The target was the hydrogenase maturation factor HypA.

Target sequence: MHELGIAETILQRVEAIRVENGAVGIAAVQLQIGDLSGVDVFSLELAFGVATENTRFADTRWEFERIAASVACRACGATTTPDGPFPICMACDSTDVEIVAGRELMIDTVEVASTAD

Starting minibinder sequence: QSVTFGRRDGERWFAVSEPARRVRDGDREVLRVREALLSVRPDDLEEIARFLRRLGGEEWAEQFRRRAAQ

All structures and effects reported here were computed rather than measured, and remain likely but unverified predictions.

In round 1, under the binder mutations Arg28 to Met, Val33 to Pro and Arg54 to Gln, the predicted interface became far weaker. No reliable complex was obtained. The arginines had formed salt bridges with target Glu111 and Glu98, and Val33 had a backbone hydrogen bond with target Asp108. Proline may have disturbed that pairing, but its effect was not isolated.

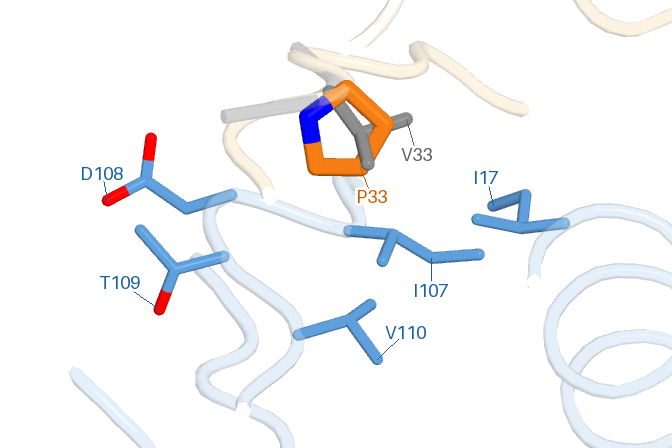
Val33 to Pro near target Ile17 and Asp108, with the old side chain gray, the new one orange and target residues blue. The close-ups each come from a single predicted structure, whose polar contacts are dashed; the text counts only contacts that most of the models share.

With Leu37 to Phe installed in round 2, the binder was predicted to be about equivalent. The ring, on strand 5, kept leucine's contacts with target Ile10 and Leu105 and added Thr9, Arg13 and Ile107. Binder Arg34, however, lost its backbone hydrogen bonds to the target, which may have offset the extra packing.

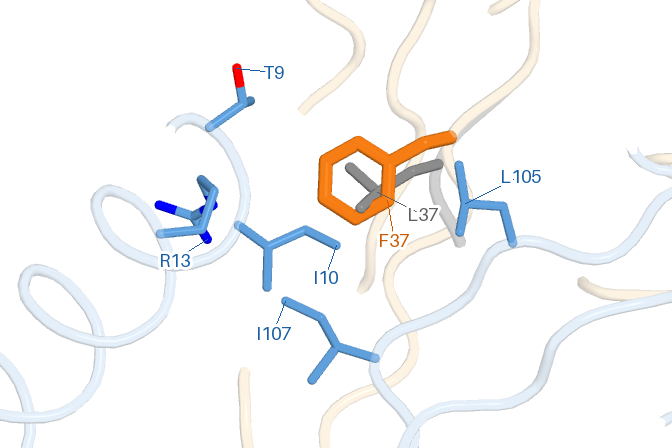
Leu37 to Phe among target Thr9, Ile10, Arg13, Leu105 and Ile107.

Relative to the running best, Glu35 to Lys in round 3 seemed to disfavor modelled complex formation. This strand 5 residue still lay against target Arg13, but a salt bridge gave way to two neighboring positive charges, which probably repelled each other. Binder Arg8 also lost its hydrogen bond to target Thr9.

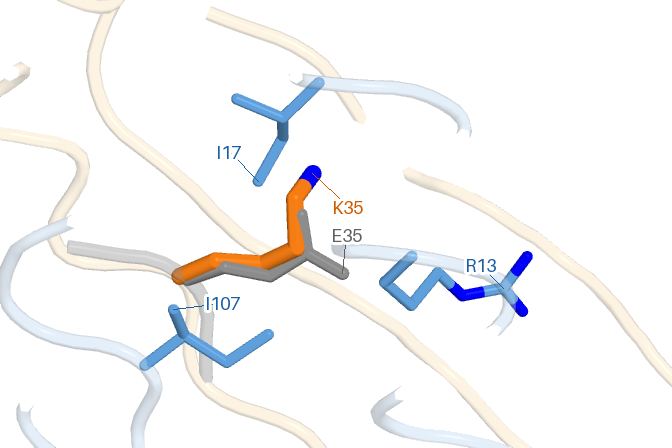
Glu35 to Lys beside target Arg13 and Ile107.

With Leu37 to Met in place in round 4, predicted binding stayed level. Methionine retained the contacts with target Ile10 and Leu105 and reached Met106 and Ile107. The site appeared to accept hydrophobic side chains of different shapes.

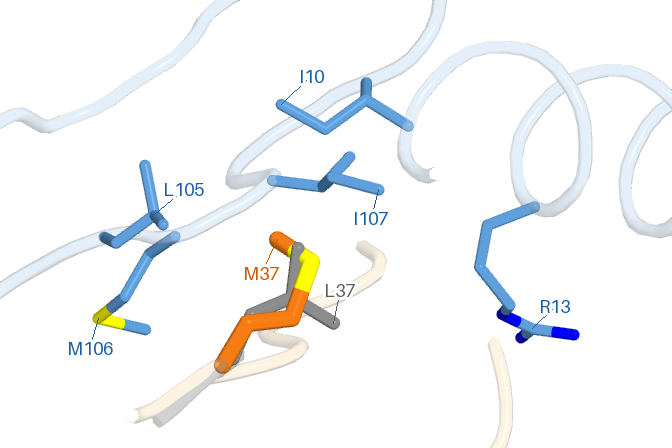
Leu37 to Met near target Ile10, Leu105, Met106 and Ile107.

Round 5 introduced Arg8 to Ile, and computed affinity was maintained. On strand 1, arginine had made a salt bridge with target Glu8 and hydrogen bonds to Thr9 and the Gly5 backbone. Isoleucine instead rested against target Gly5, Ile6 and Thr9, apparently an even exchange of polar contacts for packing.

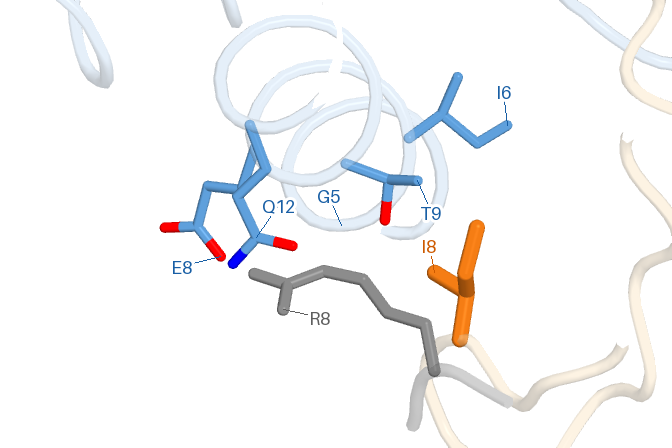
Arg8 to Ile beside target Gly5, Ile6, Glu8 and Thr9.

The Leu37 to Asp variant of round 6 was compared with the running best, and its predicted binding was far worse. It could not be placed on the target with confidence. A carboxylate between target Ile10 and Leu105 would probably shed water without recovering the hydrophobic packing that leucine had supplied.

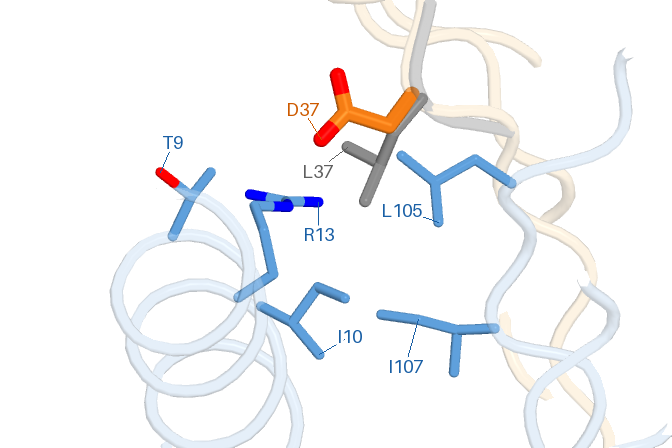
Leu37 to Asp near target Ile10, Leu105 and Ile107.

Under Asp9 to Val, Leu31 to Gln and Arg34 to Ile in round 7, the modelled interface became much weaker. No dependable binding arrangement emerged. Asp9 had lacked a steady contact and Arg34 had bonded through its backbone, whereas the Leu31 side chain had touched target Asn21 and Val112. Making that position polar was one plausible cause.

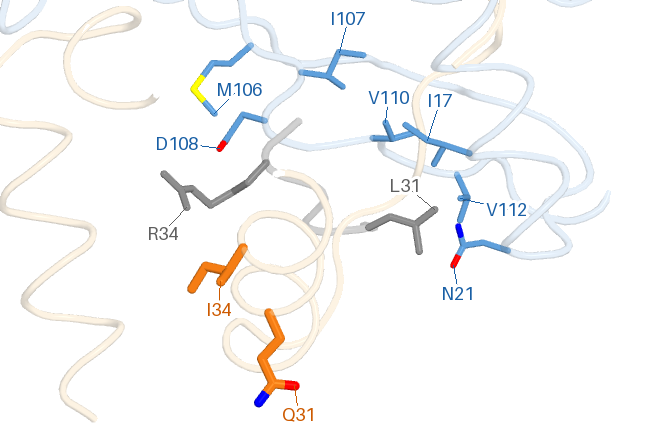
Leu31 to Gln and Arg34 to Ile, overlaid on the earlier design's pose, near target Asn21, Ile107, Asp108 and Val112.

With Leu55 to Phe installed in round 8, the binder was predicted to be markedly inferior. Both side chains contacted target Met106 from helix 1, but nearby binder Phe51 lost its packing against target Val100 and Ala101, and binder Arg8 lost its bond to target Thr9. The larger ring may have shifted the helix.

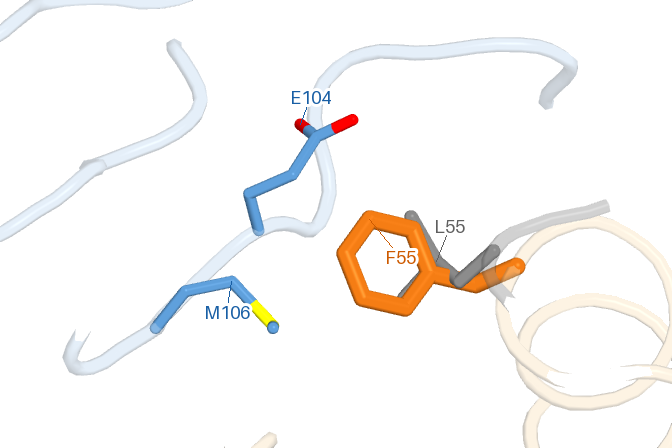
Leu55 to Phe beside target Glu104 and Met106.

In round 9, Arg28 to His, Leu31 to Val and Glu47 to Ile seemed to strongly disfavor complex formation in the prediction. The binder's position became uncertain. Arg28 and Glu47 had formed salt bridges with target Glu111 and Arg103, respectively, and Leu31 had reached target Val112. Either the lost charges or the shorter side chain could have contributed.

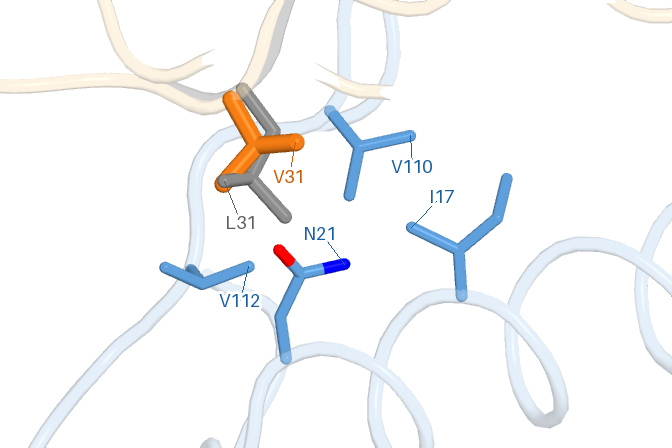
Leu31 to Val near target Asn21, Val110 and Val112.

With Phe51 to Lys in place in round 10, predicted binding fell sharply. The ring had extended from helix 1 across target Val100, Ala101, Arg103 and Glu104, and no credible complex was found without it. Lysine probably lacked the necessary broad nonpolar face and would have brought positive charge near target Arg103.

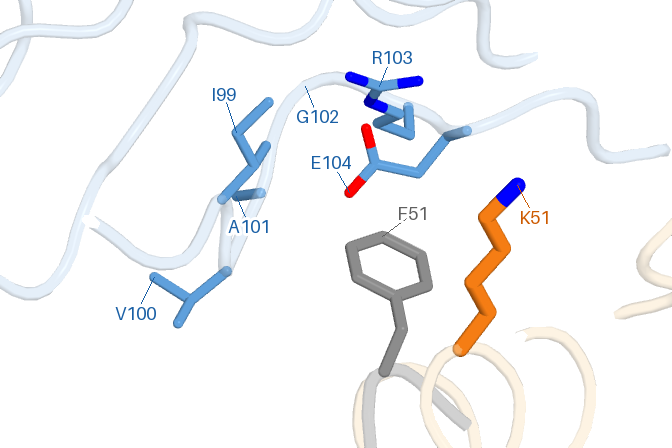
Phe51 to Lys beside target Val100, Ala101, Arg103 and Glu104.

Round 11 tested Glu35 to Leu, and expected affinity was maintained. Leucine gave up the salt bridge but lay against target Arg13 and Ile107, while binder Arg8 again lost its bond to target Thr9. Since lysine had incurred the same losses, its penalty in round 3 more likely came from its positive charge.

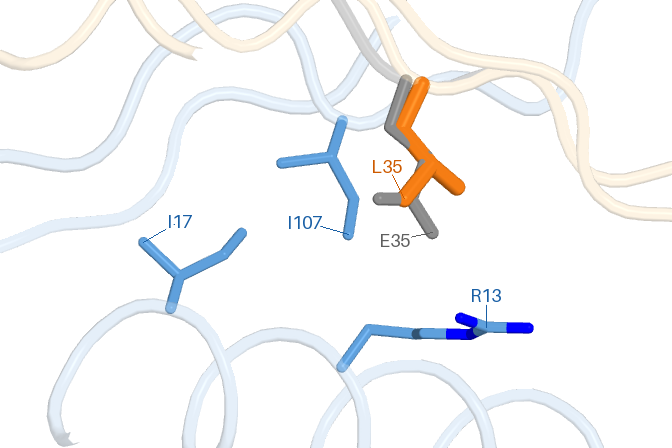
Glu35 to Leu near target Arg13 and Ile107.

The round 12 variant combined Arg22 to Asn, Egment-adjacent Glu29 to Leu and Arg34 to Leu, and its computed binding was judged far worse. It had no well-defined placement. All three original residues had hydrogen-bonded to the target backbone: Arg22 at target Asn21, Glu29 at Val112, and Arg34 at Ile107 and Asp108. These contacts did not reveal which mutation mattered.

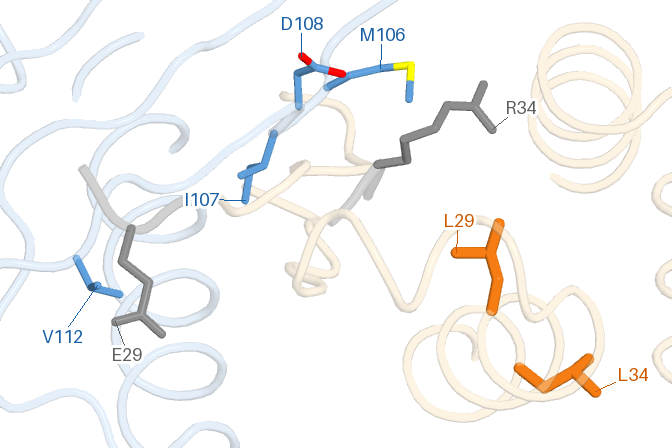
Arg34 to Leu and Glu29 to Leu, overlaid on the earlier design's pose, near target Ile107, Asp108 and Val112.

Under Arg54 to His in round 13, the predicted interface became far stronger, and this variant became the running best. On helix 1, histidine replaced the salt bridge to target Glu98 with a hydrogen bond and stayed against Val100. Binder Phe51 gained contact with target Ile99, and binder Arg34 with target Met106, although binder Arg50 also lost its salt bridge to target Glu98. The compact ring may have let the helix seat more closely.

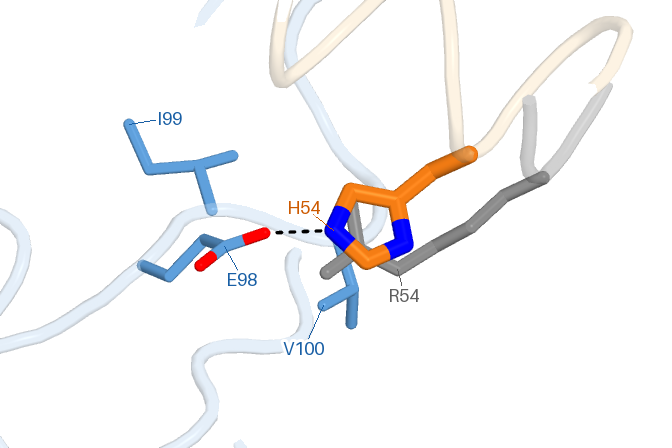
Arg54 to His beside target Glu98, Ile99 and Val100.

With Asp9 to Tyr, Trp13 to Glu and Glu35 to Phe added in round 14, the binder was predicted to be greatly inferior. No trustworthy complex resulted. In the running best, Asp9 had sat near the like-charged target Glu8, Trp13 against target Thr9, and Glu35 against target Arg13. Exchanging a large aromatic for an acid may have been costly, though the effects could not be separated.

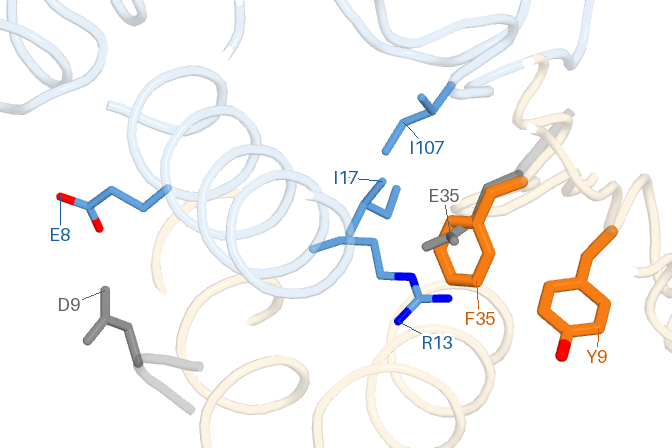
Glu35 to Phe and Asp9 to Tyr with target Glu8, Arg13 and Ile107.

In round 15, Gly6 to Tyr, Ala20 to Val and Leu37 to Phe seemed to favor modelled complex formation, and all three were carried forward with His54. Tyr6 reached from strand 1 to target Thr9, where glycine had made no lasting contact. Phe37 also gained target Thr9, while loop residue Val20, like alanine, only grazed target Asn21. Phe37 alone had been neutral in the starting design, and no single mutation could be credited here.

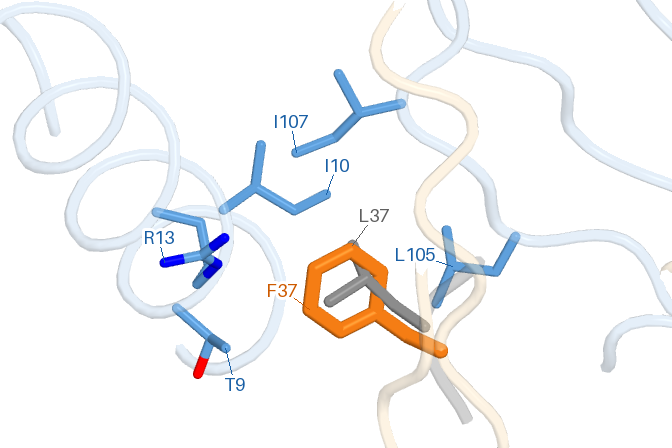
Leu37 to Phe with target Thr9, Ile10, Arg13, Leu105 and Ile107.

With Arg8 to Ile placed on the new running best in round 16, predicted binding stayed level. As before, packing against target Gly5, Ile6 and Thr9 replaced the polar contacts. The position thus tolerated either residue in both backgrounds, and arginine was retained.

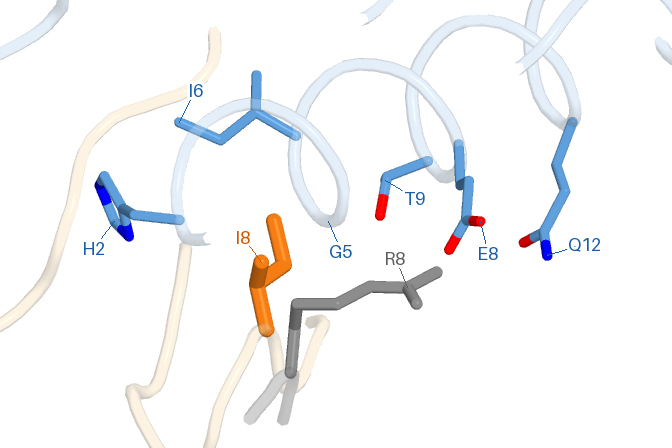
Arg8 to Ile near target Gly5, Ile6, Glu8 and Thr9.

Round 17 introduced Leu45 to Ile, and computed affinity worsened. Neither side chain on helix 1 touched the target consistently, so the contacts did not explain the result.

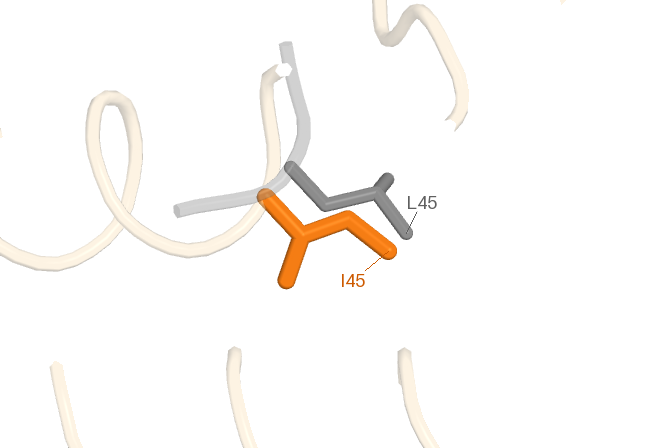
Leu45 to Ile, with no target residue near enough to be drawn.

The round 18 variant carried Arg32 to Tyr, Val33 to Arg and Phe51 to Tyr, and its predicted binding was far worse. Its placement was unresolved. Arg32 had paired with target Asp108, Val33 had nestled among target Ile17, Ile107 and Val110, and Phe51 had covered the patch around target Val100. The lost salt bridge, a buried charge or the added hydroxyl could each have interfered.

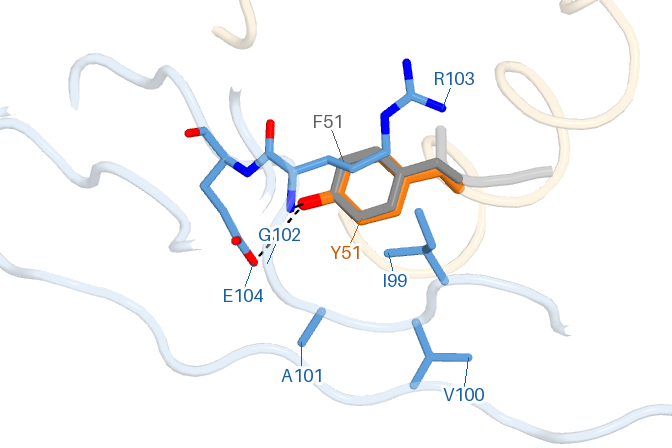
Phe51 to Tyr beside target Ile99, Val100, Ala101 and Arg103.

Under Tyr6 to Asn in round 19, the modelled interface became much weaker. Asparagine did not sustain the contact with target Thr9, and binder Arg8 lost its packing against target Gly5 and its salt bridge to Glu8. This suggested that the ring both covered the target helix and helped position strand 1.

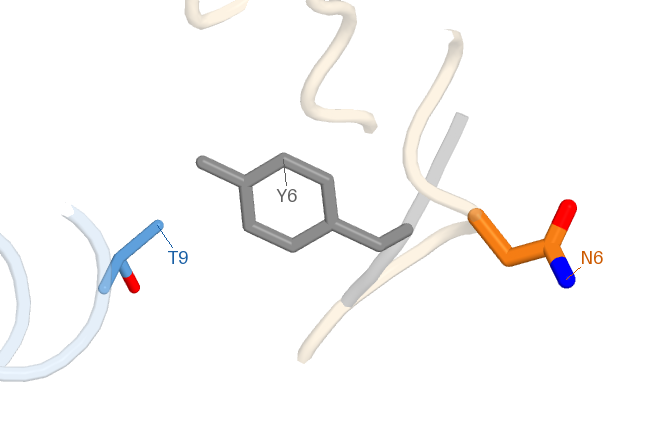
Tyr6 to Asn beside target Thr9.

The best design overall was that of round 15, which carried Gly6 to Tyr, Ala20 to Val, Leu37 to Phe and Arg54 to His and was predicted to bind far better than the starting design.

Final sequence: QSVTFYRRDGERWFAVSEPVRRVRDGDREVLRVREAFLSVRPDDLEEIARFLRHLGGEEWAEQFRRRAAQ

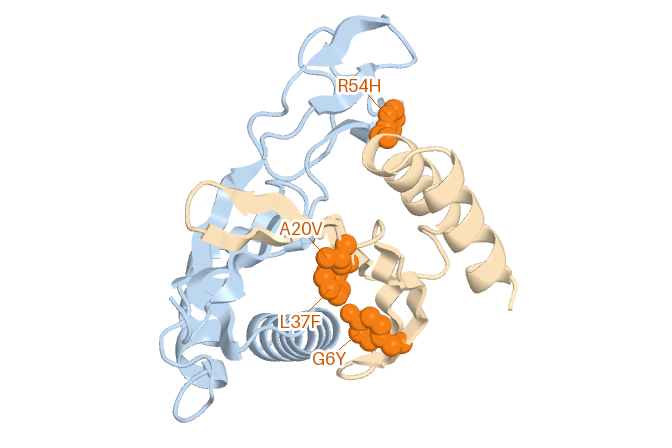
The whole final complex, with the target pale blue, the binder pale orange and side chains that differ from the start as orange spheres.

Overall, the predictions favored a binder whose residues 29 to 37 paired backbone to backbone with the target strand from Leu105 to Val112, flanked by nonpolar packing. Binder position 37 needed a hydrophobic side chain, accepting Leu, Met or Phe but not Asp. Binder Leu31 and Val33 appeared worth preserving, although they were changed only in combinations. On helix 1, the predictions favored Phe51 over the target Val100 patch, His54 beside target Glu98, and Leu55 rather than a bulkier ring against target Met106. Along the target helix, they favored binder Tyr6 and allowed Arg or Ile at position 8 and Glu or Leu at position 35. They disfavored positive charge beside target Arg13, charged residues at the hydrophobic anchors, and Ile at binder position 45.